# Nanobody variants against cell division protein SepF

Target, SepF: MFGIQMRKKIIELKNTLFGRRKEENEPEEFIEIPPRKEEKTAKILLKYFVMTDFADVKPIVDSLREGYTIALVKIKPLRDKDITELKRAIEKIKKTVSAIGGDVVGIEEDYIIATPGFVGVYRGESEM

Starting nanobody, numbered sequentially along the chain: EVQLVESGGGLVQPGGSLRLSCAASGFTNILVADIHWVRRAPGKGEELVARIHALLGETYYADSVKGRFTISADISKNTAYLQMNSLRVEDTAVYYCARVLYKPIGGGLIDFVDHWGQGTLVTVSS

Modelled complex:
């Protein structure tokens, strides 16, 4: 019984090898779009952050504490510079997310996503 | 060049303890990925024993090992550990470590194993 589920995972792993063609840390069609006025009507914001230094954690934590922000965080610059400071920064984010009942998930090697408690991160598998 | 190397296996009596290590070498970083311990017993399939995400501080244990096994990581040594206490005969297996990333596939995050270790044998016998 358990072996059948492991075979499905092996097949999925082979299929995910196609994702290697999309190199990590590759800025695809980066669009410099004028500020969007419509964002003031959104009740839930998706914010993109880049962590270059430990100090960059503060705006992330502050946004998460407001309770209506989904944070997508690029961690590669700080990871490559100082992995110990990255760990400290992530501990602060994790503590904040726990306090608001949210979720934190790593994406590949370069990103994390942090969510408020009413937002789930879909993982695409149903084991457990 | 990039490797995961398991060590710490051996022969132990029931009730004994062993500590397995999974050392990453090269530029592989265990901090940002899950490290899984998977075991394969004689005549049986593979079983996920435990996993850890060192950056996020998250762990998981199979029901068969809860309370007996502890997974941990030392980021400075780029090494994950599996402390196995109160060992039983049914824990006899080859233990593998694997580095696992979440990749976006079909609108969801799917496990992707990018490296496997070669395995270390644990034998629990009188």
């Amino acid at each position: 019984m358990f072996g059948i589920q492991m075979r499905k995972k092996i097949i999925e792993l082979k299929n995910t090898l196609f994702g290697r063609r999309k190199e990590e840390n590759e800025p695809e069609e980066f669009i410099e779009i004028p500020p969007r006025k419509e964002e003031k009507t959104a009740k839930i914001l998706l914010k993109y952050f880049v962590m270059t230094d430990f100090a960059d954690v503060k705006p992330i934590v502050d946004s998460l504490r407001e309770g209506y922000t989904i944070a997508l965080v690029k961690i590669k610059p700080l990871r490559d510079k100082d992995i110990t400071e990255l760990k400290r920064a992530i501990e602060k984010i994790k503590k904040t997310v726990s306090a608001i009942g949210g979720d934190v998930v790593g994406i590949e090697e370069d990103y994390i996503i942090a969510t408020p408690g009413f937002v789930g991160v879909y993982r695409g598998e149903s084991e457990m | 060049e990039v490797q995961l190397v398991e060590s710490g296996g051996g022969l132990v009596q029931p009730g004994g303890s062993l500590r397995l290590s999974c050392a990453a070498s090269g530029f592989t970083n265990i901090l940002v990925a899950d490290i899984h311990w998977v075991r394969r017993a004689p005549g049986k399939g593979e079983e996920l024993v435990a996993r850890i995400h060192a950056l996020l501080g998250e762990t998981y244990y199979a029901d068969s090992v809860k309370g007996r096994f502890t997974i941990s990581a030392d980021i400075s040594k780029n090494t994950a550990y599996l402390q196995m206490n109160s060992l039983r005969v049914e824990d006899t297996a080859v233990y593998y470590c694997a580095r696992v990333l979440y990749k976006p596939i079909g609108g969801g995050l799917i496990d992707f194993v990018d490296h496997w270790g070669q395995g270390t044998l644990v034998t629990v016998s009188s």

All structures and outcomes here are computed predictions, and none has been measured in an experiment.

## Round 1: D111P

Swapped into the starting design, our first lead, D111P leaves predicted binding about the same. In the binder's CDR3, D111 sits near another negative charge, target E127. Proline removes that pairing, rests against target S126 and forms a backbone hydrogen bond with it. The pose also shifts, gaining some contacts and losing others, so the effects may cancel. We keep the starting design.

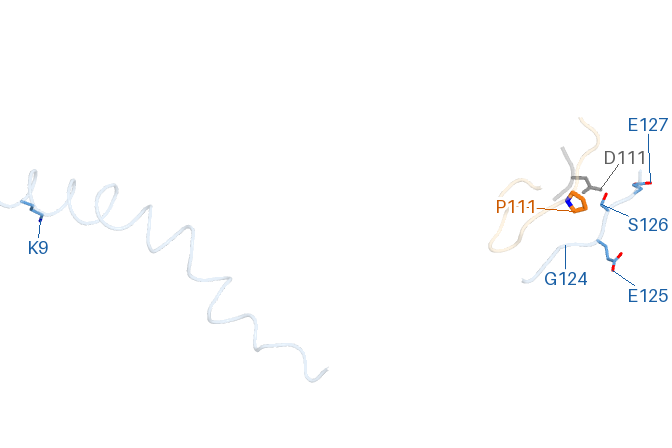
D111P beside target S126 and E127, with the old side chain in gray, the new one in orange and target residues in blue. These views use one predicted model apiece and draw its polar contacts as dashes; the text goes by what most predictions agree on, which may be fewer bonds.

## Round 2: G57D

Were the binder to take on G57D, the expected result would be better binding. Glycine at this CDR2 position has no stable contact with the target. Aspartate forms a salt bridge with K87 on a target helix, though it also comes near the acidic target residue E91. The attraction plausibly outweighs the repulsion, and this variant becomes the current lead.

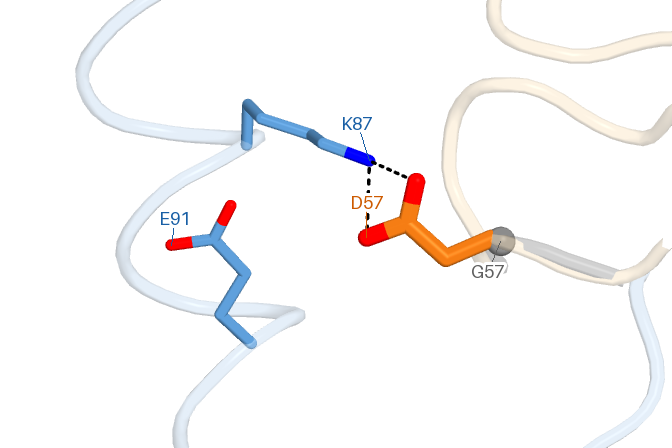
G57D with target K87 and E91.

## Round 3: P104I

With P104I, the modelled interaction is essentially undisturbed. This CDR3 proline lies against target E108, whereas isoleucine lies against neighboring I107, and binder W116 picks up a contact with target M128. One nonpolar side chain seems to serve about as well as the other. The current lead keeps its proline.

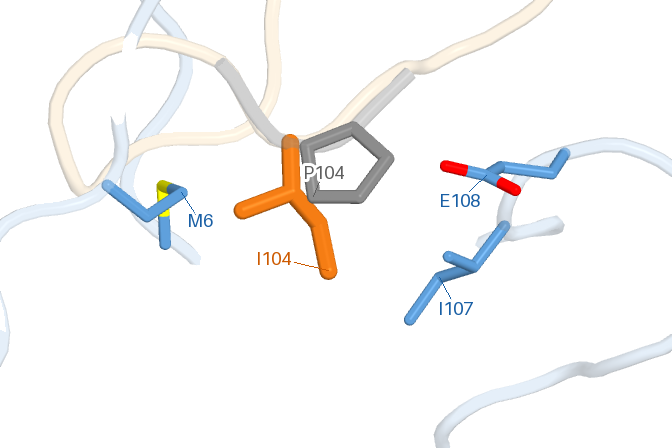
P104I with target M6, I107 and E108.

## Round 4: R99K

The binder bearing R99K is predicted to engage the target about as tightly as the current lead does. Both arginine and lysine form a salt bridge from CDR3 to target E109. Arginine's additional packing there disappears, as does the contact between binder framework residue I75 and target K87. The shared positive charge probably matters more than the exact shape. R99 stays.

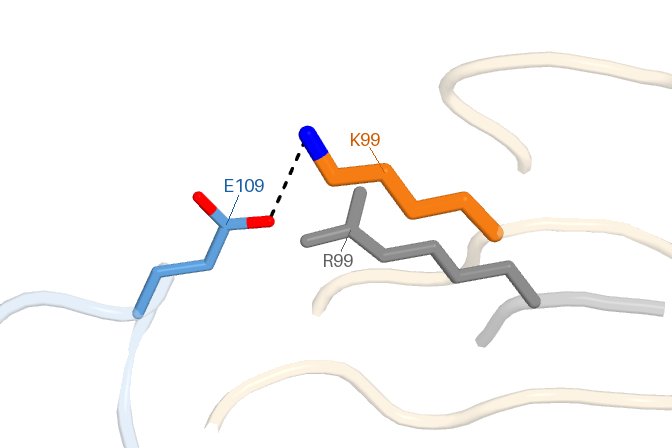
R99K with target E109.

## Round 5: A33V

If we introduce A33V, what we see is tighter predicted binding. Alanine at this CDR1 position makes no lasting target contact, and valine only grazes target E109. Meanwhile, binder I75 and Y102 lose their contacts with target K87 and V105, respectively.

These contacts do not explain the gain, although a small branched side chain might help settle the loop. The current lead now carries A33V/G57D.

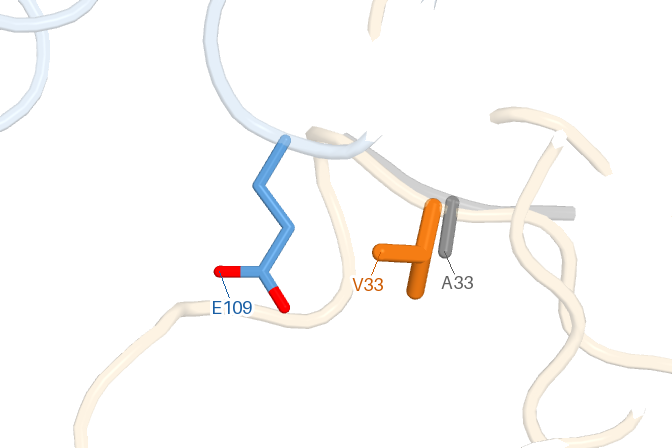
A33V with target E109.

## Round 6: V113R

Swapped into the current lead, V113R severely impairs predicted binding. This CDR3 valine has no consistent partner on the target. Arginine reaches target M128, and binder D114 is no longer near the like charge of target E109. Neither change looks harmful, so the cause may lie within the binder, where a long, charged side chain could unsettle the loop. We keep V113.

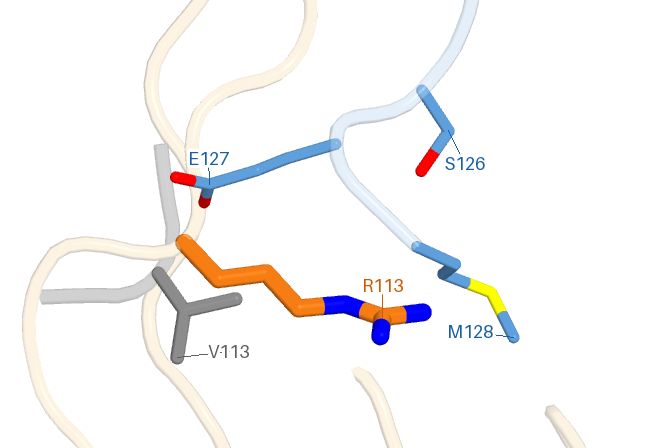
V113R with target S126, E127 and M128.

## Round 7: L55F

Were the binder to take on L55F, the result would be a large loss of predicted binding. From CDR2, leucine nestles against L86 and I90 on the target helix and makes a backbone hydrogen bond to target K87. Phenylalanine touches these residues and target I83, but the hydrogen bond disappears. Binder L31 also loses target I83, and binder L56 loses its backbone hydrogen bond to target K94.

The rigid ring is probably too bulky for this hydrophobic patch and displaces its neighbors. L55 is retained.

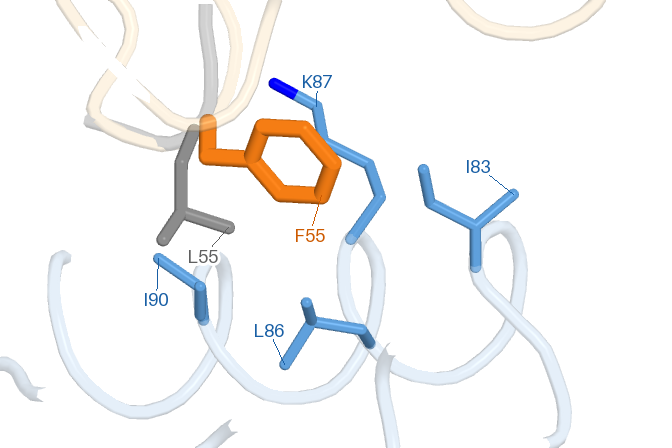
L55F with target I83, L86, K87 and I90, the old binder overlaid on the new pose.

## Round 8: L56Q

Due to L56Q, the modelled interaction is badly undermined. This CDR2 leucine covers V104 and V105 on a target strand and has a backbone hydrogen bond to target K94. Glutamine trades these for a hydrogen bond to the backbone of target V104. The pose shifts, separating binder L31 from target I83 and binder V32 from target R79.

A polar amide appears to be a poor replacement for hydrophobic packing against the valines. The current lead keeps L56.

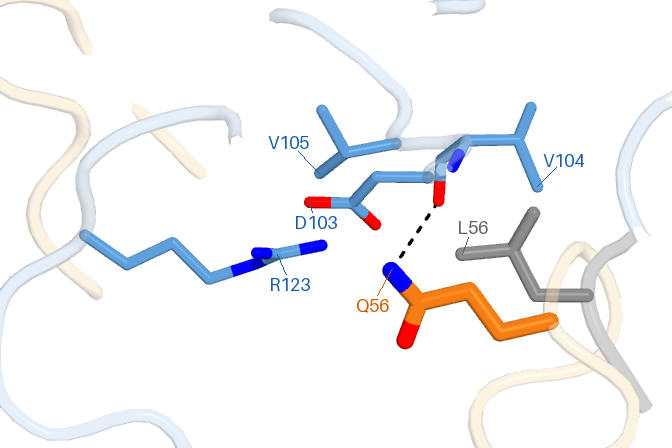
L56Q with target D103, V104, V105 and R123, the old binder overlaid on the new pose.

## Round 9: V33L

The binder bearing V33L is expected to engage the target far less tightly than the current lead does. Where valine only brushes target E109, leucine presses on both E108 and E109 in that target loop, and binder P104 loses its contact with target E108.

Since valine outperforms both alanine and leucine, the position seems to have a narrow size preference, with leucine perhaps crowding the loop that CDR3 holds. V33 stays.

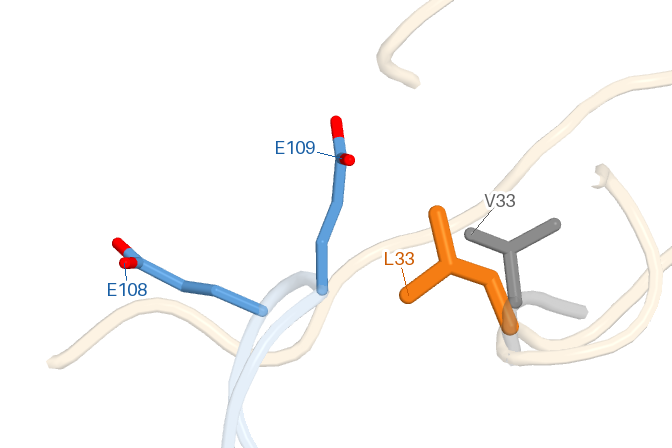
V33L with target E108 and E109.

## Round 10: L101R

If we introduce L101R, we see much looser binding in the prediction. In CDR3, leucine lies across target E108 and E109. Arginine instead forms a salt bridge with target E108, but that residue loses its backbone-to-backbone hydrogen bond with binder Y102 and its packing with binder P104.

Glutamate has a nonpolar stem as well as a charged tip. Here, fitting closely against the loop appears to be worth more than pairing with its charge. We keep L101.

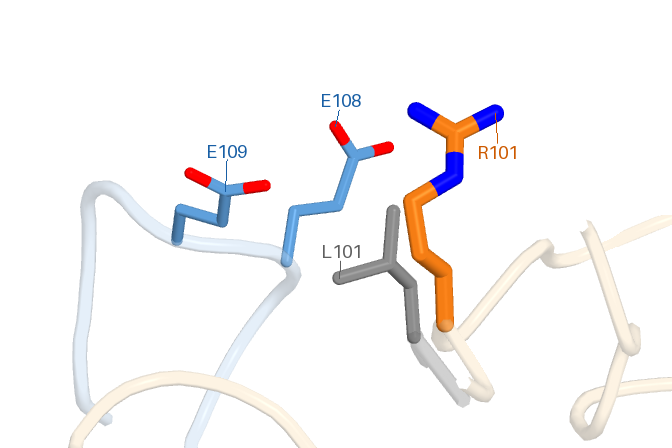
L101R with target E108 and E109.

## Round 11: K103T

Placed in the current lead, the K103T substitution sharply impairs computed binding. This CDR3 lysine makes only glancing contact with target E108, and threonine has no stable target contact. Binder P104 also loses target E108, while binder D57 moves out of range of target K87 and E91.

Lysine may help through its charge near the acidic loop or by supporting the shape of CDR3, but its own slight contact does not explain so large a drop. K103 is retained.

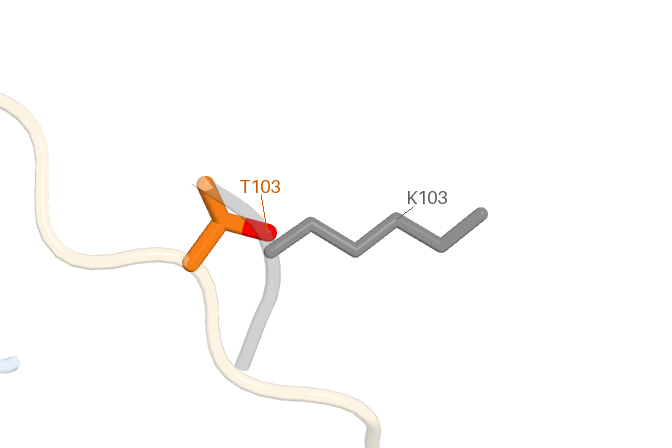
K103T with the old binder overlaid on the new pose and no target residue close enough to draw.

## Round 12: D34Q

Were the binder to take on D34Q, the result would be an improvement in predicted binding. Neither side chain at this CDR1 position has a steady target contact, but the pose shifts. Binder V32, Y102 and K103 now pack against target I75, V105 and E108, respectively. Binder E58 gives up its salt bridge with target K94 but escapes the like charge of target D103, and binder L109 loses its backbone pairing with target Y122.

The benefit seems indirect, perhaps because shedding a negative charge eases the approach to the target's acidic loop. The current lead becomes A33V/D34Q/G57D.

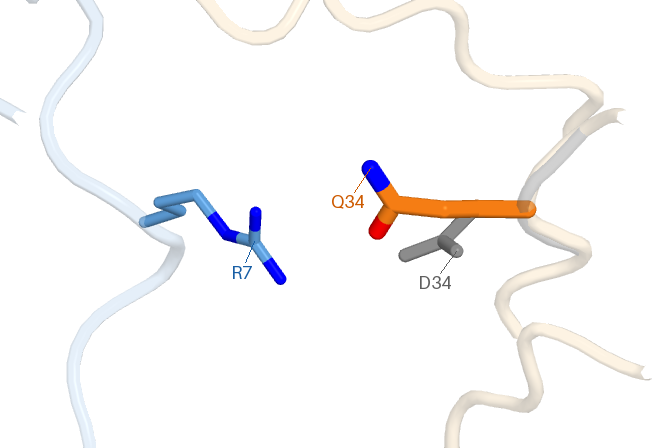
D34Q with target R7, the old binder overlaid on the new pose.

## Round 13: V32K

Due to V32K, the predicted interaction is greatly weakened. This CDR1 valine fits against target I75, R79 and E109. The lysine variant cannot be placed reliably on the target, so its contacts are unknown. A long, positive side chain would plausibly sit poorly beside target I75 and R79, even with a glutamate nearby. V32 stays.

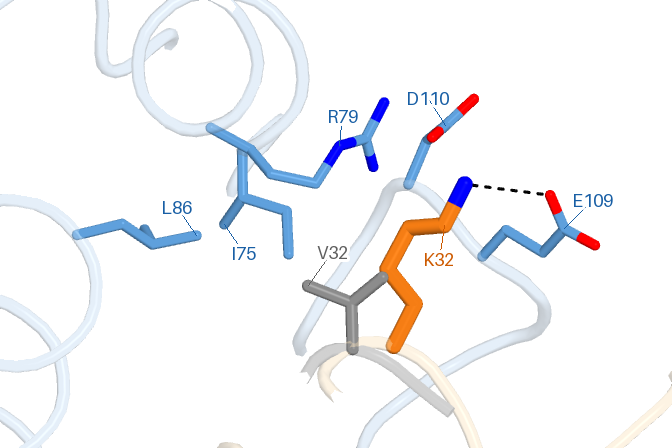
V32K with target I75, R79, L86, E109 and D110.

## Round 14: V33K

The binder bearing V33K is predicted to hold the target far less tightly than the current lead does. Valine now sits at the very edge of target E108 and E109. Lysine could in principle pair with either, yet no trustworthy binding arrangement emerges. Together with V33L, this suggests there is too little room for a longer side chain, charged or not. We keep V33.

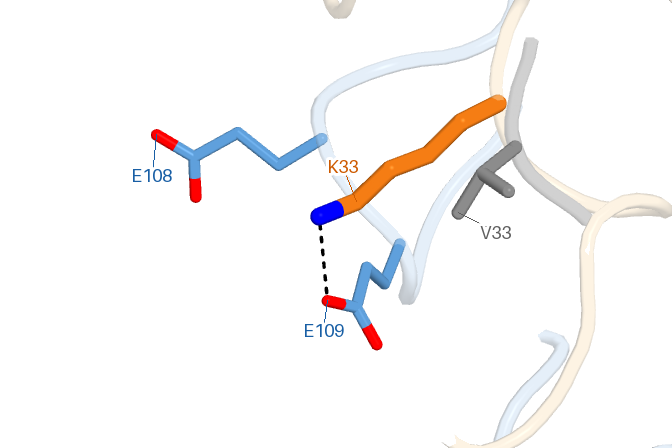
V33K with target E108 and E109.

## Round 15: Y102M

If we introduce Y102M, predicted binding holds roughly steady. Methionine loses this CDR3 tyrosine's contact with target V105 but preserves the packing against target R123 and the backbone-to-backbone hydrogen bond with target E108. Elsewhere, contacts are traded: for example, binder E58 regains its salt bridge to target K94 while binder V32 loses target I75.

The ring seems dispensable, probably because the backbone does much of the work. The current lead keeps Y102.

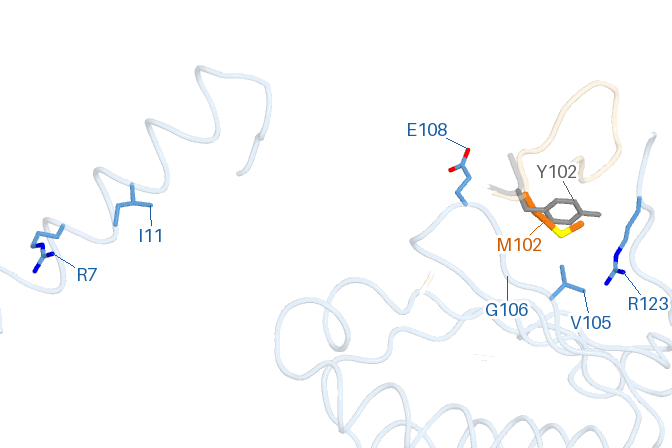
Y102M with target V105, G106, E108 and R123.

## Round 16: L55N

Swapped into the current lead, L55N drastically impairs predicted binding. Leucine anchors CDR2 against target L86 and I90, whereas the asparagine variant has no dependable modelled pose. Asparagine branches like leucine but is polar, and probably cannot satisfy its amide against this hydrophobic patch. With L55F also failing, both shape and nonpolar character appear to matter. L55 stays.

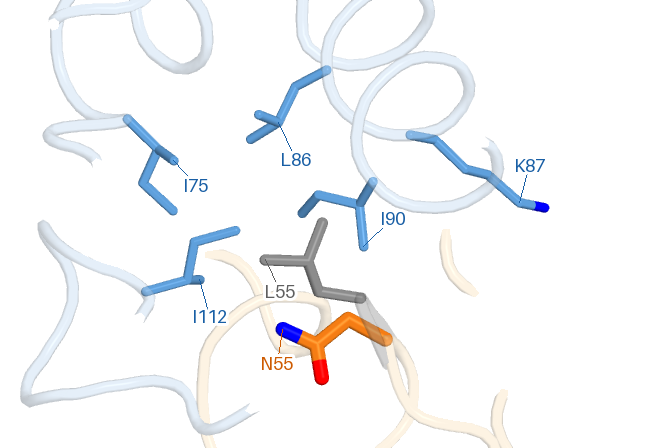
L55N with target I75, L86, K87, I90 and I112.

## The resulting design: A33V/D34Q/G57D

The best variant in the series carries A33V/D34Q/G57D. It is predicted to bind far better than the starting nanobody, with moderate confidence in the modelled interface.

Final sequence: EVQLVESGGGLVQPGGSLRLSCAASGFTNILVVQIHWVRRAPGKGEELVARIHALLDETYYADSVKGRFTISADISKNTAYLQMNSLRVEDTAVYYCARVLYKPIGGGLIDFVDHWGQGTLVTVSS

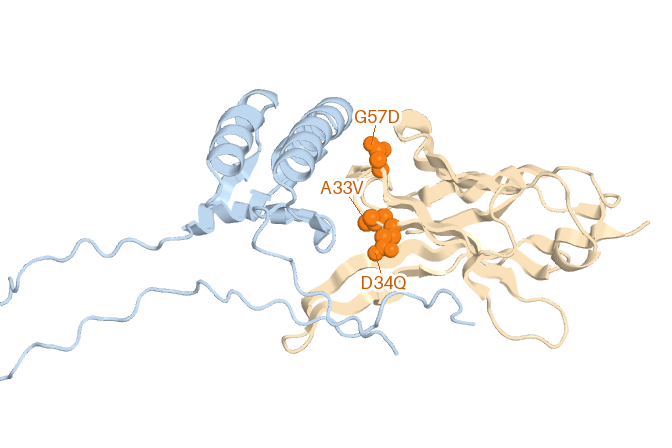
The whole final complex, with the target in pale blue, the binder in pale orange and the A33V/D34Q/G57D side chains as orange spheres.

## What SepF wants from a binder

The predictions favor closely fitting aliphatic side chains at the heart of the interface. Binder L55 covers target L86 and I90, binder L56 covers target V104 and V105, and binder V32 sits against target I75, R79 and E109.

At the target's acidic loop, they favor leucine at binder position 101 and lysine at 103. Arginine or lysine at binder position 99 supplies the salt bridge to target E109, and tyrosine or methionine at 102 preserves the backbone hydrogen bond to target E108. Binder position 104 accepts proline or isoleucine.

Around these contacts, the favored binder has valine at 33, glutamine over aspartate at 34, and aspartate over glycine at 57. The salt bridge first made by D57 is absent from the final model, so its role remains uncertain.

The predictions argue against polar or charged replacements for the binder's hydrophobic anchors, phenylalanine at 55, side chains longer than valine at 33, threonine at 103 and arginine at 113. Although the target loop is acidic, adding a positive residue at binder position 32, 33 or 101 greatly weakens predicted binding, which suggests that fit matters more here than charge.